Researcher: The binder covers a mostly helical patch of acidic and hydrophobic side chains on a Lachnospiraceae RelE/ParE family toxin, from a type II toxin-antitoxin system.

The target is: MITYDIDYSPQAIRDMDDIFDDVLLVSCDLDITHRYLDDLQDKIESMSKHPKTGTPLYYEELFTGYYSVRFKEYLAFYRLEGTMMYVDRVLQRKRDYMSILFGHVKDEDKPF

The starting minibinder, 86 residues long, is: QNILEEVEETLQELLEEILEAPISPADRQLALNKLEYIAQHLADLVEENPGVSIDDPKFVREMRYLLKAVIIVVKRAIERFAENNQ

Predicted structure:
């Protein structure tokens, strides 16, 4: 019914730039990589009409205010405020994203 | 010129671009670390295939695609860092 406007944090933008680089180094194909990132962004933006259908994130049984949506090996984490959907991070689902989201761990899964 | 020489020349050109870029010392170190990681990955690919000739057309083609990707990745990092150092 209401379509949420989406805002990507500076950190989420950097996350997606890093994903672009990682996909490009694996695929070695710029067109495949652009399509991969377009599909990732399309998946995140597909939540804009029904954002509460994302997976709610709990910490010690308390709702954190974050929802997530999955694309391939990534989770996009977003919060809802009014009619805005704020995407704060886009992280690999194997990572300890709880520690990353709440400021307990640096992005140390990359050696550089 | 063979593919290993192309790799070395490309890495040297990227190193020079990082050193000359208008980016912070901290960001320069991050870019240098990324280049070193990529260089090690390229070296590992050669060593993991000891039975494959460096003249093998498929190996040469795959290495050239990878070099093109490496150039784009490093230049994207420099561009992002330069925007932050505004």
């Amino acid at each position: 019914m209401i379509t949420y406007d989406i805002d990507y944090s500076p950190q989420a933008i950097r996350d997606m730039d890093d994903i672009f680089d990682d996909v490009l180094l694996v695929s070695c194909d710029l067109d495949i990589t652009h399509r991969y990132l377009d599909d990732l962004q399309d998946k995140i933006e597909s939540m804009s009409k029904h954002p509460k259908t994302g997976t709610p994130l709990y910490y010690e049984e308390l709702f954190t205010g974050y929802y997530s949506v999955r694309f391939k090996e990534y989770l996009a984490f977003y919060r809802l405020e009014g009619t805005m959907m704020y995407v704060d991070r886009v992280l690999q689902r194997k990572r300890d994203y709880m520690s990353i989201l709440f400021g307990h761990v640096k992005d140390e899964d990359k050696p550089f | 010129q063979n593919i290993l020489e192309e790799v070395e020349e490309t890495l040297q050109e990227l190193l020079e671009e990082i050193l000359e870029a208008p980016i912070s010392p901290a960001d320069r170190q991050l870019a240098l670390n990324k280049l070193e990681y990529i260089a090690q990955h390229l070296a590992d690919l050669v060593e993991e295939n000891p039975g494959v000739s460096i003249d093998d057309p498929k190996f040469v083609r795959e290495m050239r695609y990878l070099l093109k990707a490496v150039i784009i990745v490093v230049k994207r990092a420099i561009e992002r860092f330069a925007e932050n150092n505004q």

Modeller: Every structure and outcome here is computed, not measured. Binder Lys34, on helix 2, forms a salt bridge with target Asp21, while Arg76 and Arg80, on helix 3, pair with target Asp17 and Asp21. Also on helix 3, Leu66, Ala69, Ile72 and Val73 cover the area around target Leu24, Leu25 and Cys28. Each candidate mutates the best binder so far, the template, and is compared with it.

Researcher: What does p.Tyr65Lys do?

Modeller: It is predicted to be beneficial and enters the template. Both side chains, on helix 3, only graze target Cys28, so the contacts don't explain the gain.

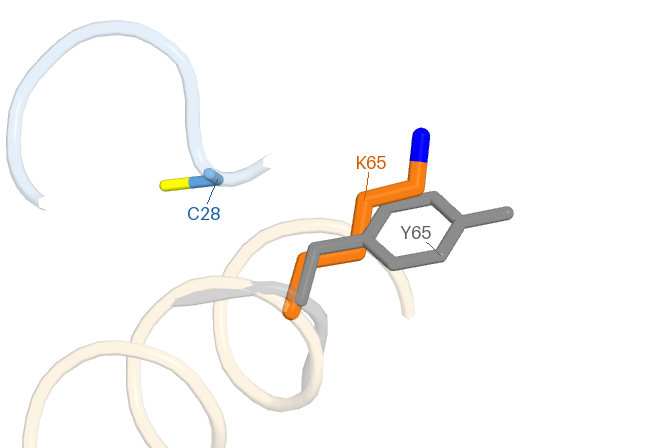
Binder p.Tyr65Lys beside target Cys28, with the old side chain gray, the new orange and the target blue. Dashes in these pictures mark polar contacts in a single prediction; the text goes by what most predictions agree on, which may be fewer bonds.

Researcher: And p.Val70Tyr, p.Val73Arg and p.Arg76Leu together?

Modeller: A large predicted loss, with no reliable pose. Leucine cannot keep Arg76's salt bridges, and bulky replacements for the valines may crowd target Leu25, but the effects cannot be separated.

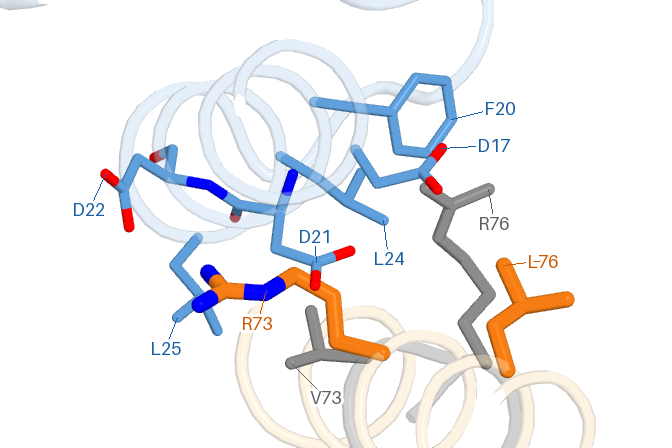
Binder p.Val73Arg and p.Arg76Leu, overlaid on the template's pose, near target Asp17, Asp21 and Leu25.

Researcher: What about p.Leu30Ile with p.Ala82Glu?

Modeller: The candidate comes out far behind in the prediction, its placement uncertain. Neither original residue, on binder helices 2 and 3 respectively, steadily touches the target, so contacts offer no explanation.

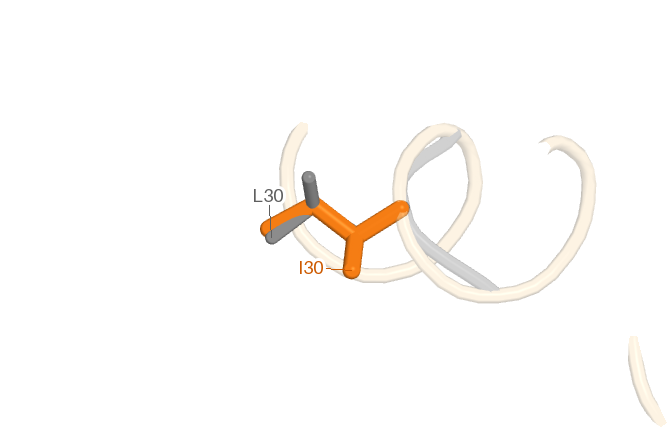
Binder p.Leu30Ile, overlaid on the template's pose, with no target residue close enough to draw.

Researcher: How do p.Lys34Arg, p.Ala69Glu and p.Val73His fare?

Modeller: They underperform badly in silico and give no trustworthy pose. A charge against target Leu24, or a ring where valine meets target Asp21 and Leu25, could be responsible.

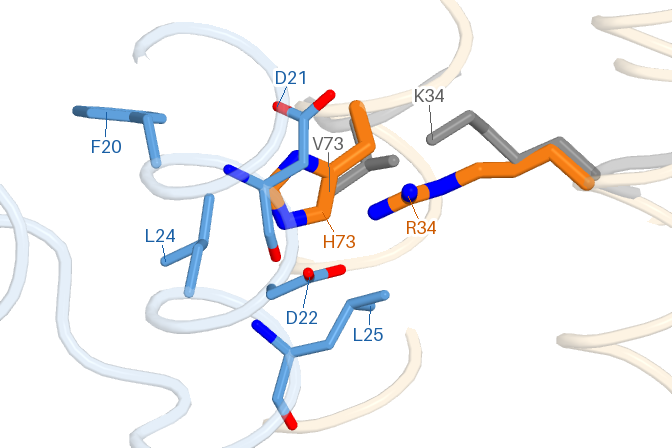
Binder p.Val73His and p.Lys34Arg, overlaid on the template's pose, near target Asp21 and Leu25.

Researcher: And p.Val73Phe alone?

Modeller: It is far inferior by the score. Valine rests against target Asp21 and Leu25, whereas phenylalanine leaves the docking unresolved, suggesting too little room for a ring.

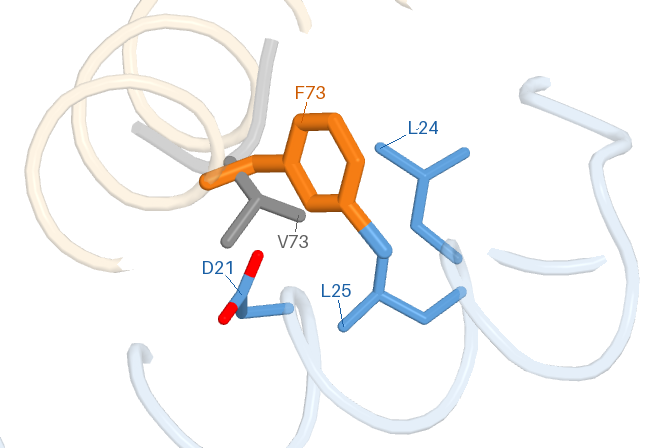
Binder p.Val73Phe with target Asp21, Leu24 and Leu25.

Researcher: What happens with p.Arg80Leu?

Modeller: It is predicted to be strongly deleterious, and no clear pose emerges. Leucine cannot pair with target Asp17 and Asp21 as arginine does, which probably explains the loss.

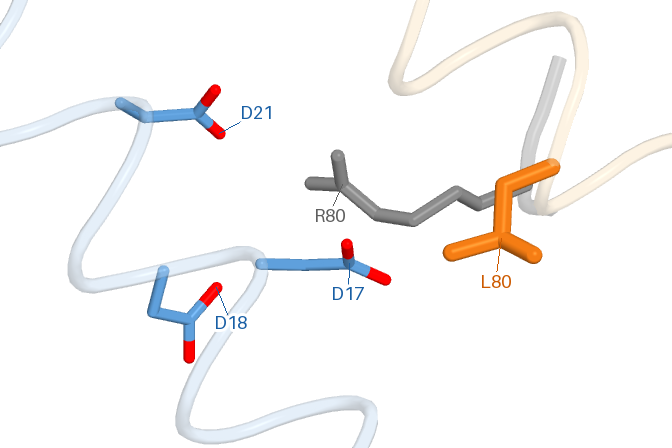
Binder p.Arg80Leu, overlaid on the template's pose, near target Asp17, Asp18 and Asp21.

Researcher: Suppose p.Lys65Tyr accompanies p.Val70Tyr?

Modeller: That is a large predicted loss, without a dependable pose. The starting binder docks with Tyr65, so suspicion falls on Tyr70, perhaps too bulky where valine skims target Leu25.

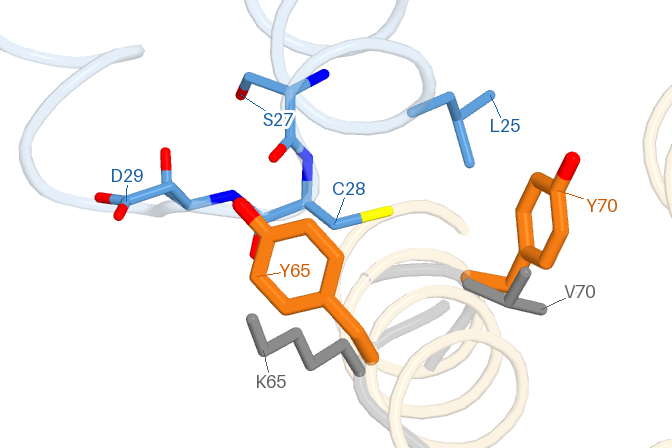
Binder p.Lys65Tyr and p.Val70Tyr, overlaid on the template's pose, near target Leu25 and Cys28.

Researcher: What of p.Leu66Met, p.Arg76Tyr and p.Arg80His?

Modeller: They fall far behind in the prediction, leaving the binder's position doubtful. Removing both arginines from the target's aspartates is a plausible cause, though the change beside target Cys28 may contribute.

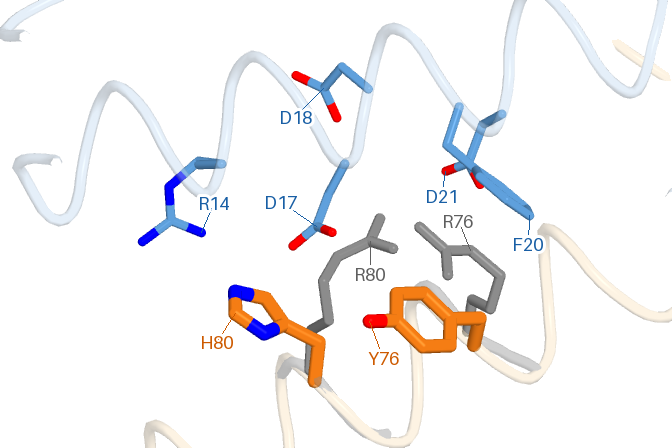
Binder p.Arg76Tyr and p.Arg80His, overlaid on the template's pose, near target Asp17, Phe20 and Asp21.

Researcher: How does p.Val70Gln compare?

Modeller: It underperforms heavily in silico, with no settled pose. Valine's light touch on target Leu25 hardly explains that, although a longer, polar side chain may suit this hydrophobic spot poorly.

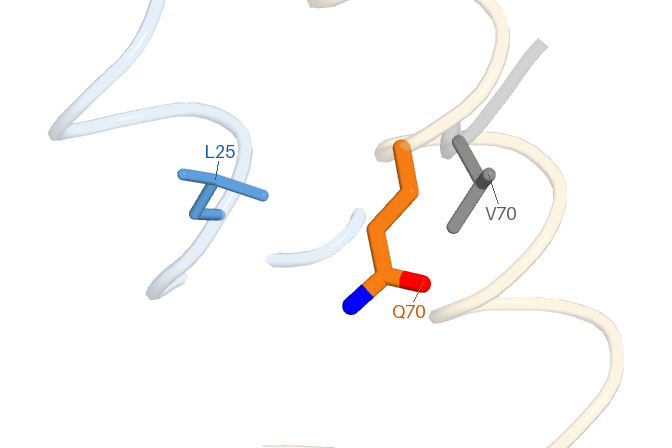
Binder p.Val70Gln beside target Leu25.

Researcher: And p.Val73Ile?

Modeller: It is predicted to be about neutral, so the template keeps valine. Isoleucine retains the packing against target Asp21 and Leu25 and adds Leu24, so an extra carbon seems tolerated.

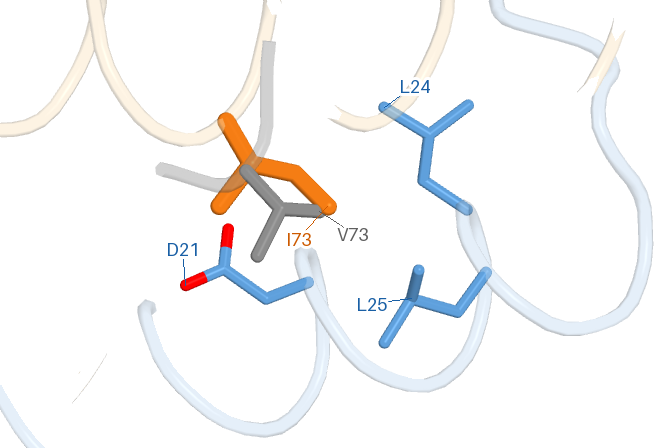
Binder p.Val73Ile with target Asp21, Leu24 and Leu25.

Researcher: What do p.Ala69Arg, p.Ile72Tyr and p.Val73Asn give?

Modeller: A steep predicted loss and no credible docking. The original residues cover target Leu24 and Leu25, which probably match these larger or more polar replacements poorly.

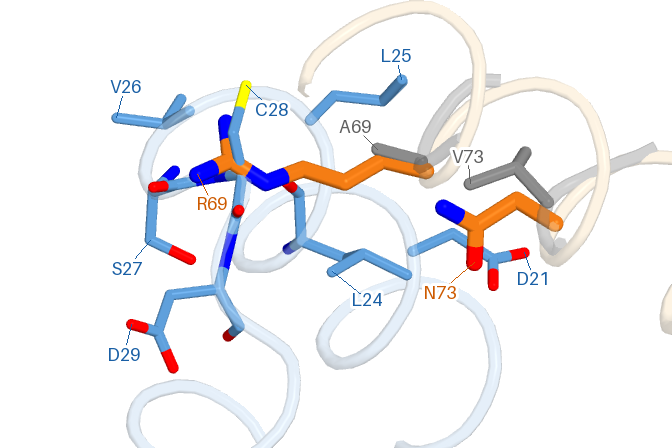
Binder p.Ala69Arg and p.Val73Asn, overlaid on the template's pose, near target Asp21, Leu24 and Leu25.

Researcher: And p.Lys65Thr, p.Leu66Lys and p.Ala69Glu?

Modeller: The candidate is far inferior by the score, and its pose is uncertain. Charges replace nonpolar contacts with target Cys28 and Leu24, and burying them is probably costly.

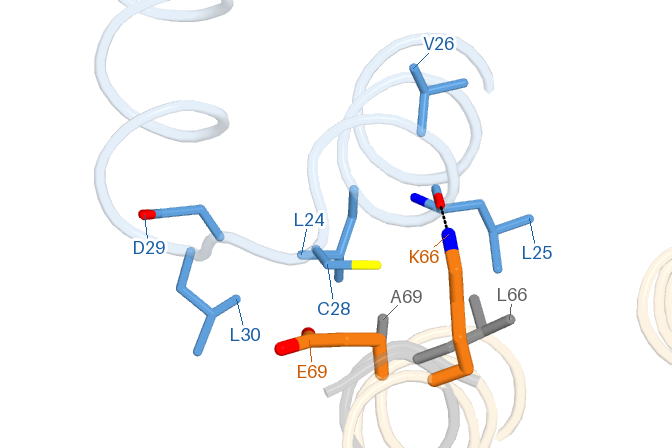
Binder p.Ala69Glu and p.Leu66Lys near target Leu24, Leu25 and Cys28.

Researcher: What about p.Leu66Arg, p.Ile72Val and p.Arg80Ala?

Modeller: They come out behind in the prediction, with no firm placement. The set puts charge by target Cys28, shortens a side chain touching target Leu24 and removes Arg80's salt bridges. Any of these could matter.

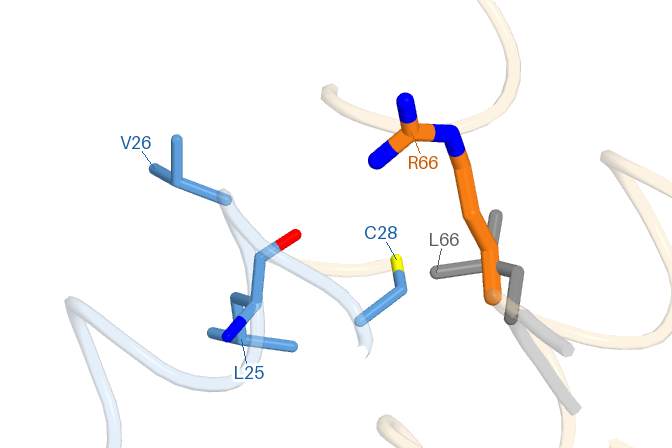
Binder p.Leu66Arg near target Leu25, Val26 and Cys28.

Researcher: How do p.Tyr37Val, p.Ile38Gly and p.Val73Ile fare?

Modeller: They give a large predicted gain, and all enter the template. Helix 2 positions 37 and 38, previously without steady contact, now brush target Leu25, and Ile73 adds target Leu24. Elsewhere, binder Lys34 gains a salt bridge to target Asp18, and binder His41 settles against target Leu25. Since p.Val73Ile alone is about neutral, the smaller residues may help by letting helix 2 approach, though neither is isolated.

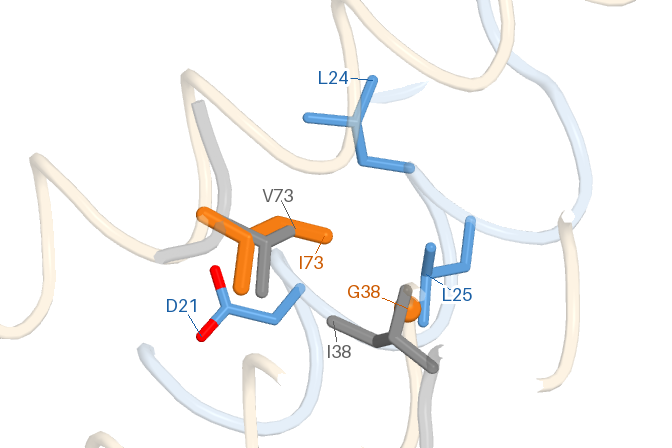
Binder p.Val73Ile and p.Ile38Gly with target Asp21, Leu24 and Leu25.

Researcher: What does p.Arg80His do?

Modeller: It is predicted to be strongly deleterious. Arginine's packing and salt bridge with target Asp17 give way to a hydrogen bond, apparently a poor substitute from the shorter, mostly uncharged histidine.

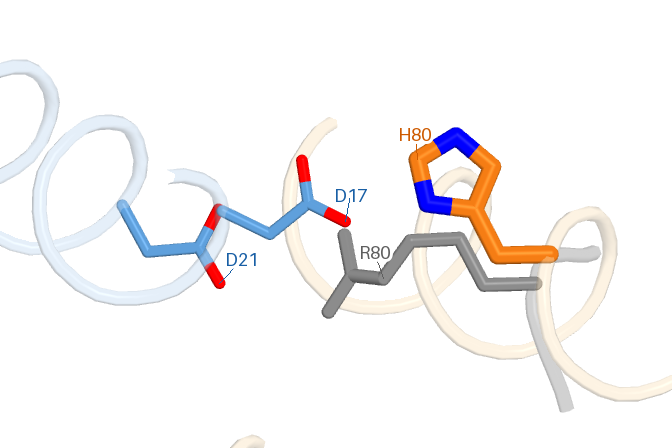
Binder p.Arg80His with target Asp17 and Asp21.

Researcher: And p.Val70Ala with p.Ile73Ala?

Modeller: The pair greatly underperforms in silico. Ala70 still grazes target Leu25, but Ala73 misses target Leu24. Binder Lys34 trades its salt bridge to target Asp21 for one to Asp22, binder His41 loses its packing, and binder Arg80 loses its bridge to target Asp17. Smaller side chains may let the interface slip.

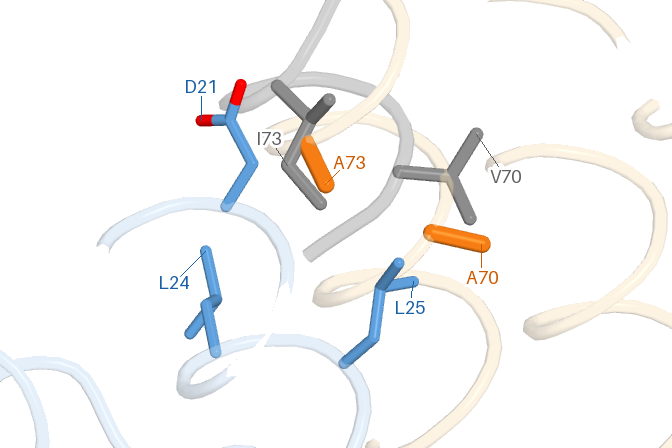
Binder p.Ile73Ala and p.Val70Ala with target Asp21, Leu24 and Leu25.

Researcher: What of p.Asp27Leu, p.His41Asn and p.Asn84Arg?

Modeller: They are roughly level by the score and are not kept. Position 27 loses a faint contact with target Arg14, Asn41 only skims target Leu25, and Arg84 brings like charge near target Arg14. These seemingly unfavorable changes don't explain the tie.

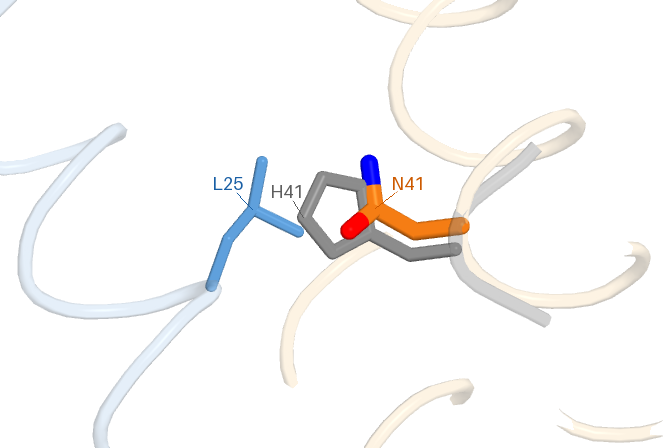
Binder p.His41Asn beside target Leu25.

Researcher: And p.Val37Met with p.Ile73Val?

Modeller: This candidate outperforms the template in silico and replaces it. Methionine lies against target Leu25, which Val37 hardly reaches, while Val73 gives up target Leu24. Valine and isoleucine at 73 are about level in the earlier comparison, so methionine's reach is the likelier cause, though it is not tested alone.

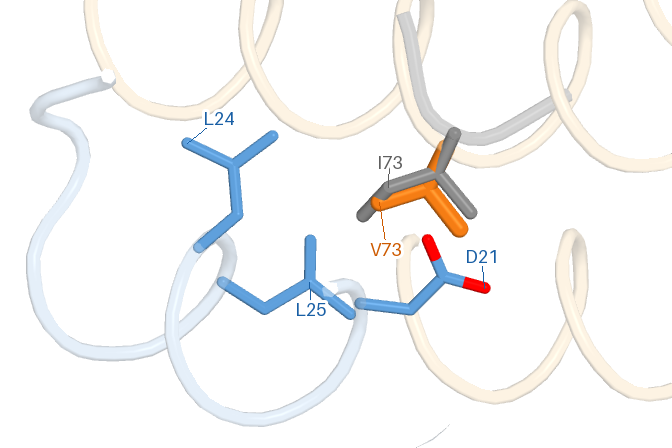
Binder p.Ile73Val with target Asp21, Leu24 and Leu25.

Researcher: What about p.Ala69Ile with p.Arg76Met?

Modeller: A large predicted loss. Met76 still touches target Phe20 but lacks arginine's salt bridges and its hydrogen bond to the target's Asp17 backbone. Ile69 extends to target Leu25 and Cys28, while binder Ile72 loses target Leu24 and Leu30. Lost charge pairing and crowding may both contribute.

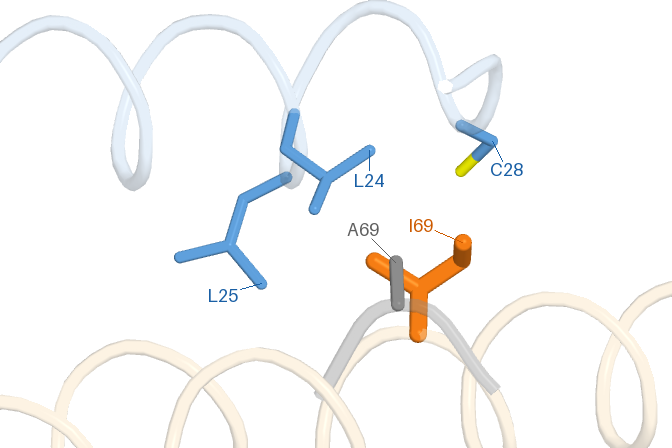
Binder p.Ala69Ile with target Leu24, Leu25 and Cys28.

Researcher: Which candidate is best overall?

Modeller: The one carrying p.Tyr37Met, p.Ile38Gly and p.Tyr65Lys relative to the start. It is far superior to the starting binder by the score, with a confidently predicted interface.

Its sequence is: QNILEEVEETLQELLEEILEAPISPADRQLALNKLEMGAQHLADLVEENPGVSIDDPKFVREMRKLLKAVIIVVKRAIERFAENNQ

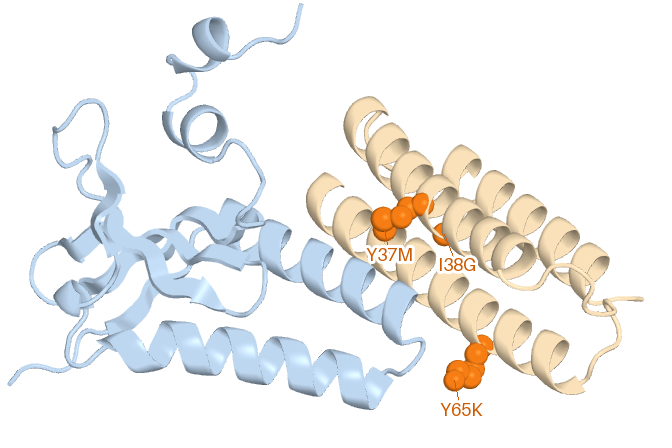
The whole final complex, target pale blue and binder pale orange, with side chains that differ from the start as orange spheres.

Researcher: What does this target want from a binder?

Modeller: The predictions favor long, positive side chains facing its aspartates: binder Lys34 against target Asp18 and Asp21, and binder Arg76 and Arg80 against target Asp17 and Asp21. The evidence is cleanest for Arg80.

Around target Leu24, Leu25 and Cys28, they favor nonpolar binder residues: Leu66, Ala69, Val70, Ile72, and valine or isoleucine at 73, with Lys65 at the edge. On helix 2 they favor Met37 alongside a tiny Gly38, while His41 appears replaceable.

They argue against replacing the arginines, putting charges or large rings into the hydrophobic center, placing glutamine at 70, or shrinking both 70 and 73 to alanine.